User: The target is a bacterial phosphopantetheine-binding protein: PSGKVDRRALPAPEGDAYGAREYEAPVGKVEQPLAEIWAELLGVERVGRGDDFFALGGHSLLAVQMISRVRQAMDVELALAAVFEAPVLSALADRILDLRLARFDPATLARLAQRFREPGAETAPALEGAG

The starting nanobody, numbered sequentially, is: QVQLQESGGGLVQAGGSLRLSCAKSGRTSFIAVMGWFRQAPGKEREFVAAILLANGVPNYADSVKGRFTILRDKGMNTAYLQMNSLEPEDTAVYYCAAEEFLFGGGTGIRFWGQGTQVTVSS

Modelled complex:
């Protein structure tokens, strides 16, 4: 785990056998753009969902830049402390999702709660990219 | 794909208490609400309680207010339903449900657990 052997066996460009198994592509509407932001800021070719921001060369200044990019791309105010607390891509993406949910005004939250009370199982399809 | 697993059901005497758990697993971006419904034999499924995952605000059916409490853990992976002062009329299969939130503030898919039996004997 924390030794130098792990870097050669885990995250590095180890051909298809280990490299592919350790690289897990970002999934979903938060991890994918977050990985793109990290790749640009950190100067790496790609970022997997299990990669650690600081292990890839991140530091506080880059974290501040990443927070600014996240605000622009995803309309979320990410605290610097969150980056240190959850530095793995997938974990930080979960924090970003939680912050998006916390932004809803009380009327929107009340409407979601009221709709939930209805016992019907039918749900609307996801509205993707319709902005 | 979200999966919900209920636990904590069982048999209890009137006046007693039970605590149901609903553990969310799998990955989904946007679960906004979790809660419970129940269905007694020969009756329609009815709402029991819900909690907004973002702010922890609960909602209850009138029939359970003051007796049941819904809670979430801080990781938002588990919701709990503390059921106190149970009455025979509370006997039902209790189903956990979770509802996805979509971009634009709409609602998405609702996921259901398999249900856990709660039986309150007199």
């Amino acid at each position: 785990p924390s030794g130098k052997v792990d870097r050669r066996a885990l995250p590095a460009p180890e051909g298809d056998a280990y490299g592919a198994r350790e690289y897990e592509a970002p999934v979903g509407k938060v991890e994918q753009p977050l990985a793109e932001i990290w790749a640009e800021l950190l100067g790496v070719e790609r970022v997997g969902r299990g990669d650690d921001f600081f292990a890839l060369g991140g530091h506080s200044l880059l974290a501040v830049q990443m927070i600014s990019r996240v605000r622009q791309a995803m309309d979320v105010e990410l605290a610097l402390a969150a980056v240190f607390e959850a530095p793995v891509l997938s974990a930080l993406a979960d924090r970003i999702l939680d912050l998006r949910l916390a932004r809803f005004d009380p009327a929107t939250l009340a409407r979601l709660a009221q709709r939930f009370r209805e016992p019907g199982a039918e749900t609307a399809p996801a509205l993707e990219g319709a902005g | 794909q979200v999966q919900l697993q209920e636990s904590g059901g069982g048999l209890v005497q009137a006046g007693g208490s039970l605590r149901l758990s609903c553990a969310k697993s799998g990955r989904t971006s946007f679960i906004a609400v979790m809660g419970w419904f129940r269905q007694a034999p020969g009756k329609e499924r009815e709402f029991v309680a819900a909690i907004l995952l973002a702010n922890g605000v609960p909602n209850y059916a009138d029939s359970v207010k003051g007796r049941f409490t819904i809670l979430r853990d801080k990781g938002m992976n588990t919701a709990y339903l503390q059921m106190n002062s149970l009455e025979p009329e509370d006997t039902a299969v209790y189903y956990c449900a979770a509802e996805e939130f979509l971009f634009g503030g709409g609602t998405g898919i609702r996921f259901w657990g398999q249900g856990t039996q709660v039986t309150v004997s007199s």

Model: All structures and binding outcomes here are computed predictions, not measurements.

User: Round one puts glycine in place of Leu52 (CDR2), valine in place of Ile109 and glutamine in place of Arg110 (both CDR3). The first two graze the target, while Arg110 hydrogen-bonds to the backbone of target Arg115, Phe116 and Glu118. What happens to binding?

Model: Predicted binding weakens, and no reliable pose emerges. Losing the arginine's hydrogen bonds may contribute.

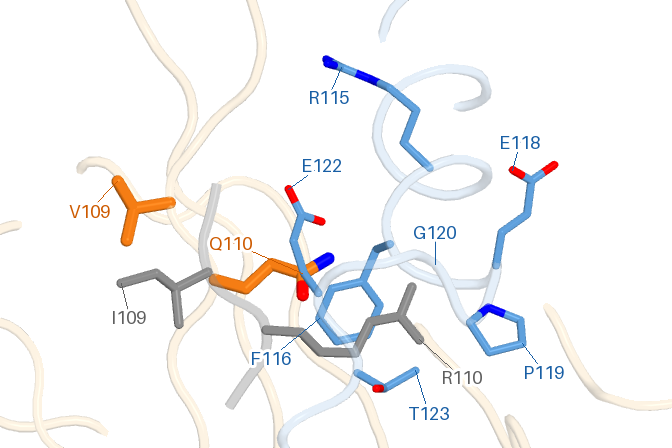
Glutamine in place of Arg110 and valine in place of Ile109 near target Arg115, Phe116 and Thr123, with old side chains gray, new ones orange and target residues blue. Each close-up shows one of several predicted models, with close polar atoms joined by dashes; some don't hold up in repeat predictions, and the text doesn't count them.

User: Again glutamine in place of Arg110, now with aspartate in place of Ser29 and arginine in place of Gly35, CDR1 residues that brush target Leu97 and Phe116 respectively. Affinity-enhancing, reducing or neutral?

Model: Predicted affinity-reducing, again without a dependable pose. The shared glutamine is suspect, but Arg35 could also crowd target Phe116.

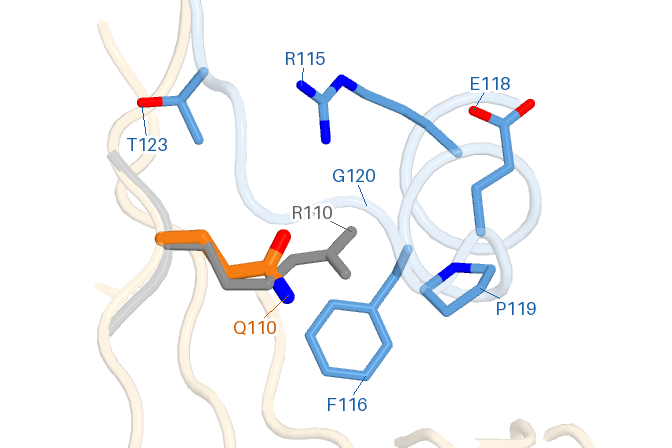
Glutamine in place of Arg110, overlaid on the earlier pose, beside target Arg115, Phe116 and Glu118.

User: In CDR3, take valine in place of Phe101, aspartate in place of Leu102 and threonine in place of Gly108. Only Phe101 has steady contacts, with target Phe104 and Leu112. Bad news?

Model: No, predicted binding rises, and this becomes the reference. Val101 keeps target Phe104, Asp102 approaches target Lys29, and Thr108 skims target Leu112 and Arg115. Binder Glu99 loses its salt bridge to Arg115, so the contacts don't readily explain the gain.

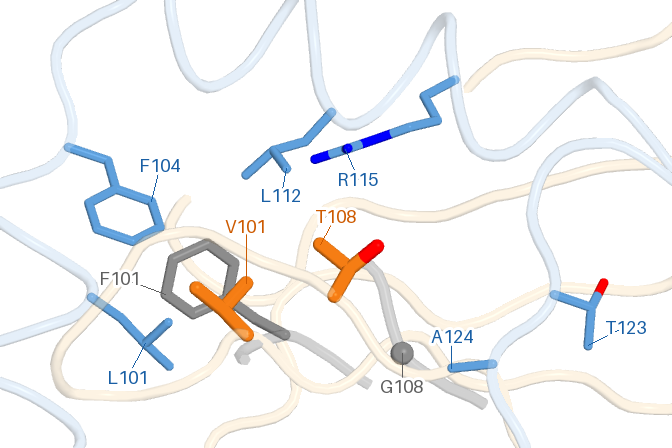
Valine in place of Phe101 and threonine in place of Gly108, near target Phe104, Leu112 and Arg115.

User: What does aspartate in place of Gly106 do? That CDR3 glycine grazes target Arg115.

Model: Predicted binding strengthens, updating the reference. Asp106 forms a salt bridge with target Arg111 and a backbone hydrogen bond to Arg115, while binder Gly105 gains one to Arg111. An acid probably suits this basic helix.

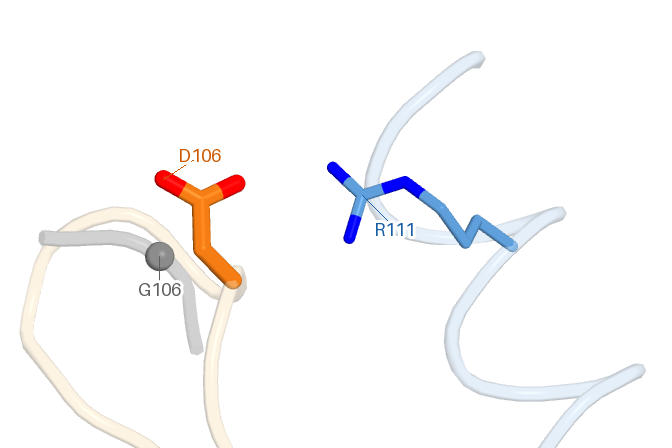
Aspartate in place of Gly106, with target Arg111.

User: How would you classify phenylalanine in place of Ala54, which rests against target Leu101 and Leu109 from CDR2?

Model: Affinity-reducing, as modelled. The ring trades target Leu101 for Ala102, and binder Gly105 loses its hydrogen bond. The extra bulk may unsettle the fit.

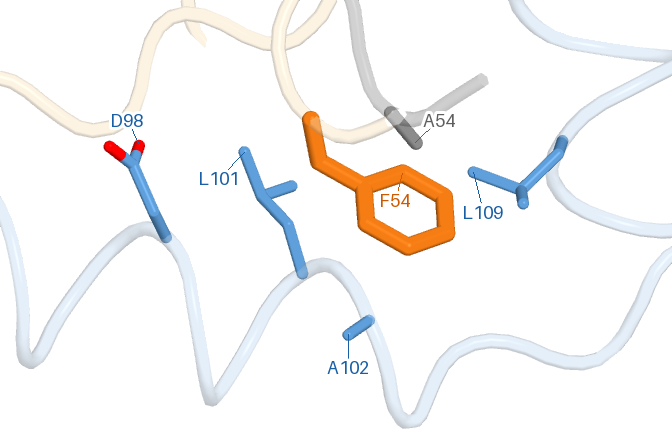
Phenylalanine in place of Ala54, near target Leu101, Ala102 and Leu109.

User: Consider glycine in place of Phe30 (CDR1), tyrosine in place of Leu52 and serine in place of Thr107 (CDR3). Phe30 lies against target Leu97, Arg100, Leu101 and Phe104, Leu52 meets target Leu109 and Ala113, and Thr107 has no steady partner. Does binding suffer?

Model: No, predicted binding rises sharply, giving a new reference. The pose shifts: Gly30 and Ser29 make backbone hydrogen bonds with target Asp98 and Asp94, Tyr52 bonds to the backbone of target Leu101, and Ser107 makes only light contact. Removing the ring may let CDR1 settle against the helix, though no substitution earns sole credit.

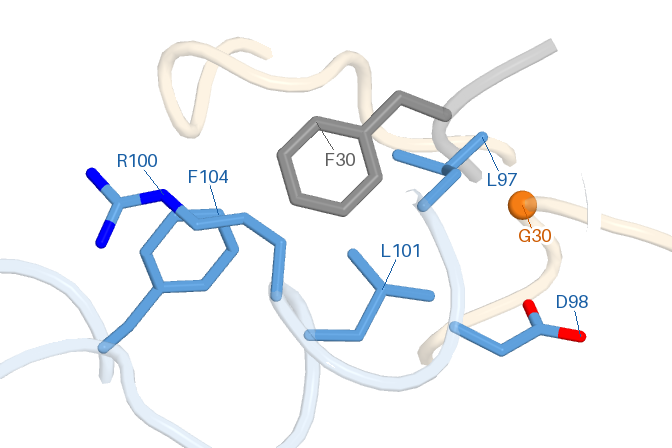
Glycine in place of Phe30, near target Leu97, Asp98 and Leu101.

User: What follows from asparagine in place of Tyr52, aspartate in place of Phe103 and alanine in place of Asp106? Tyr52 and Asp106 hold the bonds just described, and CDR3's Phe103 nestles among target Val30, Met74, Val76, Leu97 and Arg100.

Model: Predicted binding becomes much weaker. The pose moves, Asn52 bonds to target Leu109 instead, and Ala106 loses the salt bridge. Asp103 pairs with target Arg100, probably poor compensation for vacating a hydrophobic pocket.

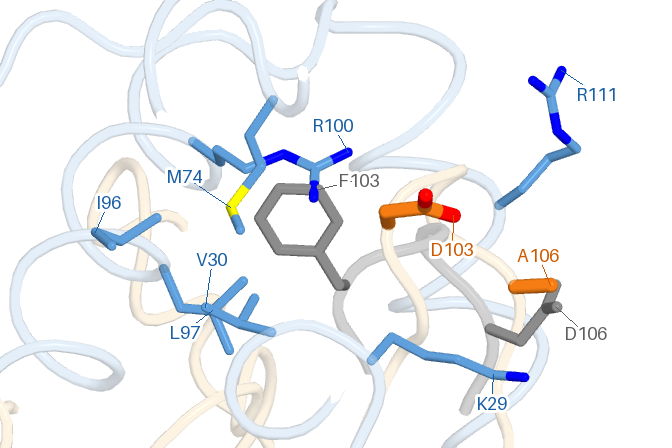
Aspartate in place of Phe103 and alanine in place of Asp106, with target Met74, Arg100 and Arg111.

User: Categorise tyrosine in place of Arg27, leucine in place of Tyr52 and glutamine in place of Gly105. Arg27, in CDR1, forms salt bridges with target Glu31 and Asp94; the others hydrogen-bond to target Leu101 and Arg111.

Model: Strongly affinity-reducing, by prediction. Tyr27 and Leu52 make only packing contacts, Gln105 has no steady partner, and the pose shifts. The lost polar links probably add up.

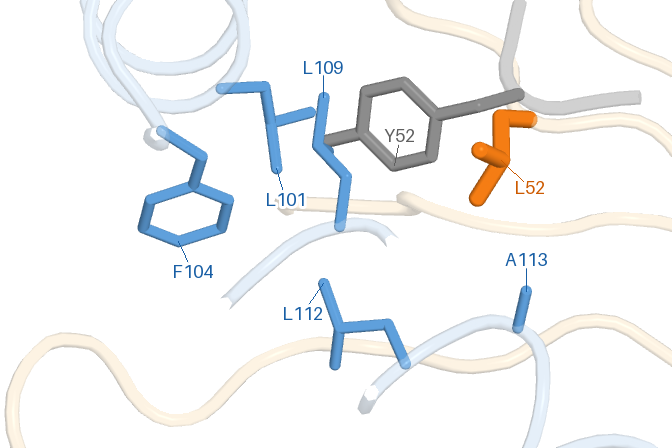
Leucine in place of Tyr52, near target Leu101, Leu109 and Ala113.

User: Is there trouble with glutamate in place of Arg27, phenylalanine in place of Val101 and glutamate in place of Arg110? The arginines hold their earlier partners, and Val101 touches target Leu101, Phe104 and Leu112.

Model: Yes, predicted binding suffers badly, with no trustworthy pose. Glu27 would face target acids, and Glu110 cannot donate side-chain hydrogen bonds to backbone carbonyls.

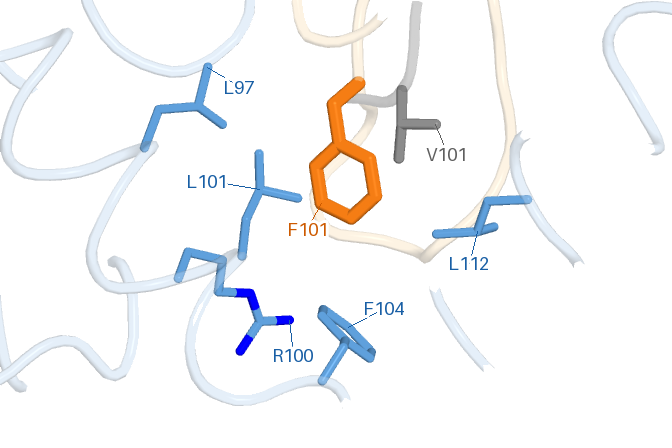
Phenylalanine in place of Val101, near target Leu101, Phe104 and Leu112.

User: What about leucine in place of Gly35, leucine in place of Phe103 and aspartate in place of Gly105? These currently meet target Phe116, the hydrophobic pocket and Arg111, respectively.

Model: Expected binding becomes far weaker, and the pose is uncertain. Crowding at binder position 35 or an underfilled pocket could be responsible.

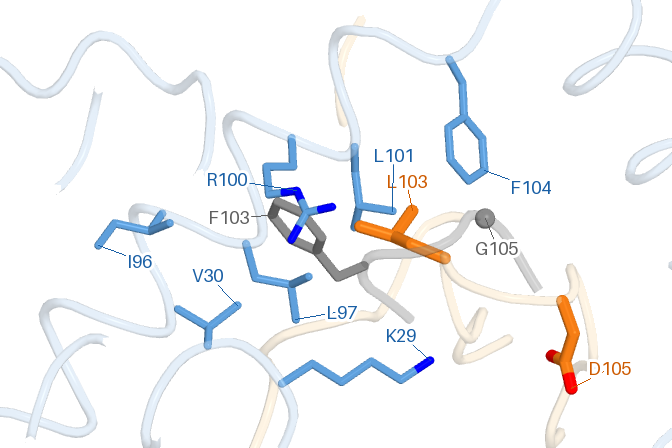
Leucine in place of Phe103 and aspartate in place of Gly105, near target Lys29, Val30 and Arg100.

User: Classify methionine in place of Tyr52, lysine in place of Asn59 (CDR2) and valine in place of Ala97 (CDR3). Tyr52 and Asn59 hydrogen-bond to target Leu101 and Arg117; Ala97 touches target Phe116.

Model: Markedly affinity-reducing in the prediction. Val97 keeps its contact, but Met52 and Lys59 drop those hydrogen bonds, plausibly the main cost.

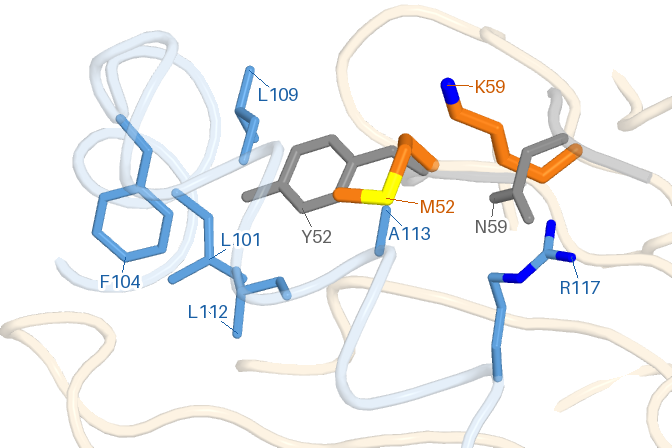
Methionine in place of Tyr52 and lysine in place of Asn59, near target Leu101, Ala113 and Arg117.

User: Take phenylalanine in place of Gly30, phenylalanine in place of Asp102 and aspartate in place of Ser107. Gly30 bonds to target Asp98, Asp102 pairs with target Lys29, and Ser107 skims target Leu112 and Arg115. Bad news?

Model: Yes, predicted binding falls steeply, leaving no credible pose. Phe30 may obstruct CDR1's close approach, and Phe102 cannot form a salt bridge.

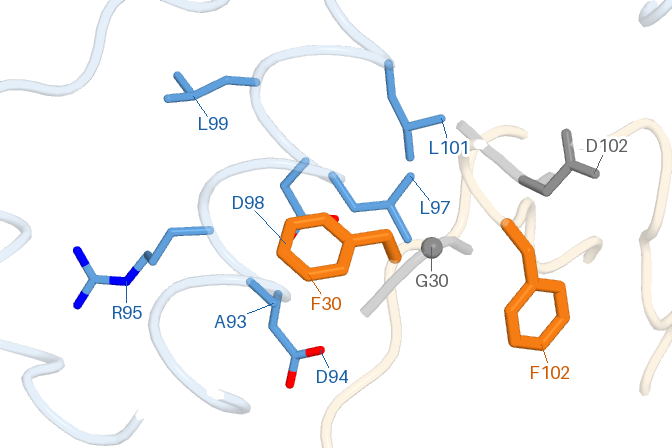
Phenylalanine in place of both Gly30 and Asp102, overlaid on the earlier pose, with target Asp94, Leu97 and Asp98.

User: What comes of glutamine in place of Arg27, aspartate in place of Asn55 (CDR2) and tyrosine in place of Phe103? Arg27 has its two salt bridges, Asn55 brushes target Leu109, and Phe103 fills the pocket.

Model: Computed binding weakens greatly. Gln27 loses steady contact, and Asp55 still just brushes Leu109. Tyr103 bonds to the backbone of target Met74 but gives up Val76 and Leu97. Lost charge pairing and poorer packing may both matter.

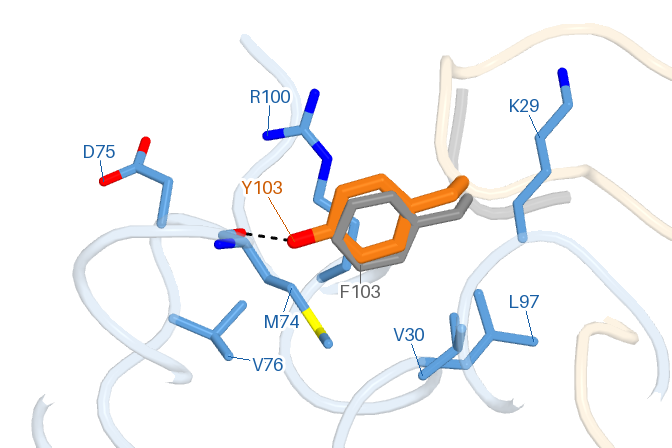
Tyrosine in place of Phe103, among target Val30, Met74, Val76 and Leu97.

User: Which category fits aspartate in place of Gly104, a CDR3 residue grazing target Phe104?

Model: Roughly affinity-neutral, as predicted, so the reference stays. Asp104 forms a salt bridge with target Lys29, perhaps redundantly, since binder Asp102 already pairs with it in the reference.

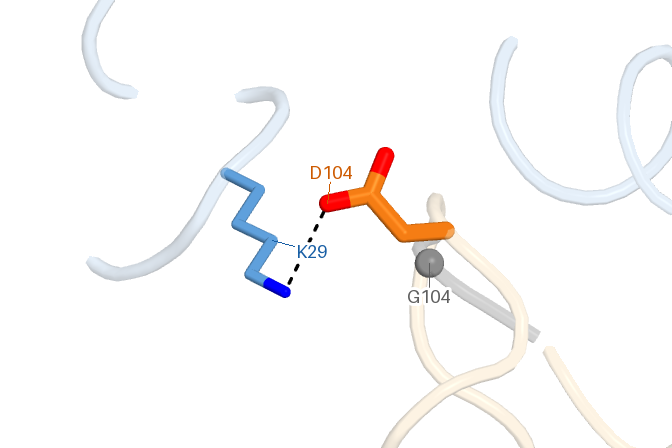
Aspartate in place of Gly104, with target Lys29.

User: Does tyrosine in place of Gly35, which lightly touches target Phe116, hurt?

Model: Yes, predicted binding drops heavily, with no convincing pose. As with arginine and leucine here, the side chain probably takes space that target Phe116 needs.

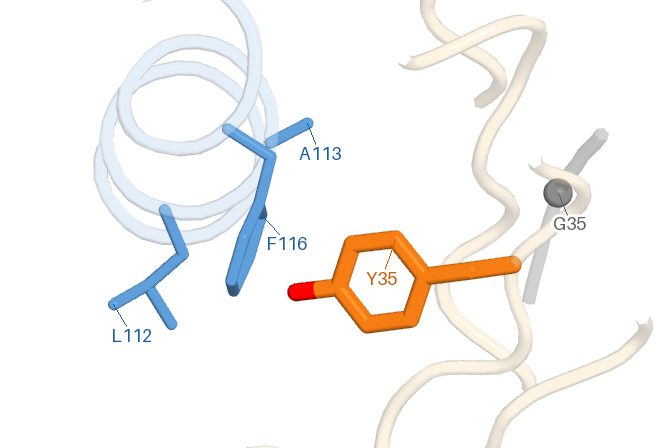
Tyrosine in place of Gly35, near target Leu112, Ala113 and Phe116.

User: What is the effect of glutamate in place of Tyr52, which bonds to target Leu101 and leans on Leu109?

Model: Modelled binding becomes much weaker. Glu52 lies against nonpolar target Leu109 and Ala113, and binder Asp106 loses its salt bridge. Like asparagine, leucine and methionine, it misses the Leu101 backbone, suggesting that tyrosine's reach and hydroxyl matter.

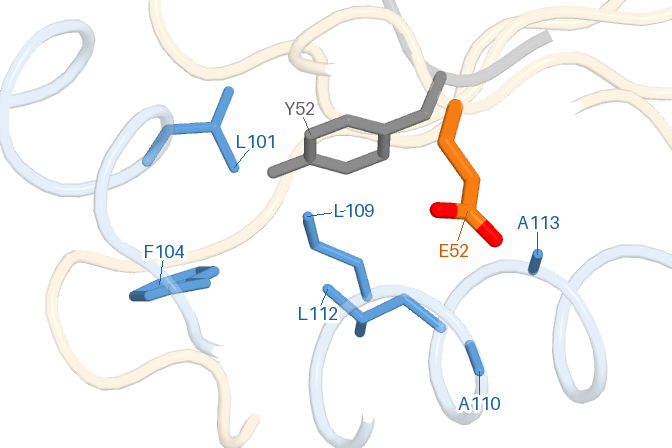
Glutamate in place of Tyr52, near target Leu101, Leu109 and Ala113.

User: Categorise aspartate in place of Arg27, leucine in place of Phe103 and isoleucine in place of Arg110. The originals engage the target's Glu31 and Asp94, its pocket, and its backbone around Phe116.

Model: Predicted to be strongly affinity-reducing, with no reliable pose. Three apparent anchors change together, so their effects can't be separated.

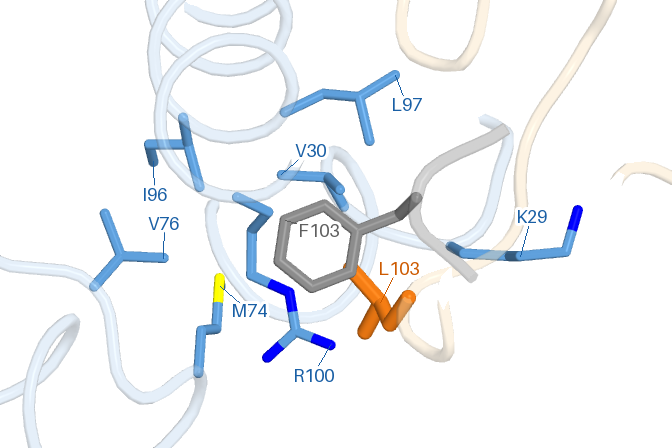
Leucine in place of Phe103, among target Val30, Met74 and Leu97.

User: Which design is best overall?

Model: The round-six reference, predicted to bind far better than the start, with a confident interface. It carries Gly30, Tyr52, Val101, Asp102, Asp106, Ser107 and Thr108: QVQLQESGGGLVQAGGSLRLSCAKSGRTSGIAVMGWFRQAPGKEREFVAAIYLANGVPNYADSVKGRFTILRDKGMNTAYLQMNSLEPEDTAVYYCAAEEVDFGGDSTIRFWGQGTQVTVSS

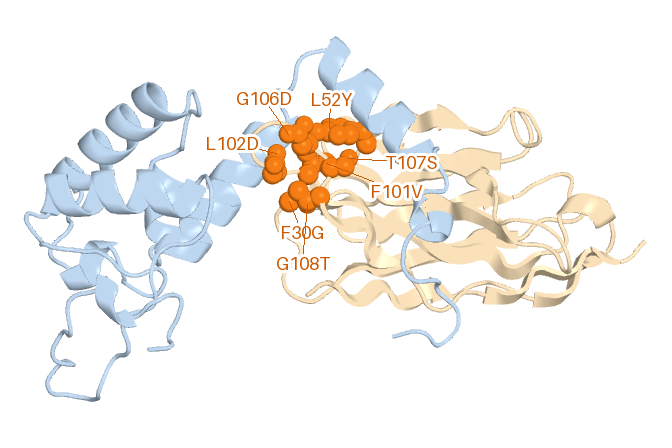
The final complex, with the target pale blue, the binder pale orange and changed side chains as orange spheres.

User: What does this target want from a binder?

Model: The predictions favor enclosing target Phe116 with binder Phe37, Phe47 and small neighbours, especially Gly35. Single substitutions also support Tyr52 reaching the target backbone, a small residue at 54, and Asp106 facing target Arg111.

Evidence from combined substitutions favors Phe103 in the hydrophobic pocket, Arg27 facing target Glu31 and Asp94, Arg110 bonding to the target backbone, Gly30 beside target Asp98, and a compact Val101 with Asp102 facing target Lys29.

The predictions argue against bulk at binder positions 30, 35 and 54, replacing either arginine, and trading hydrophobic packing for charge. A second acid facing target Lys29 adds no predicted benefit.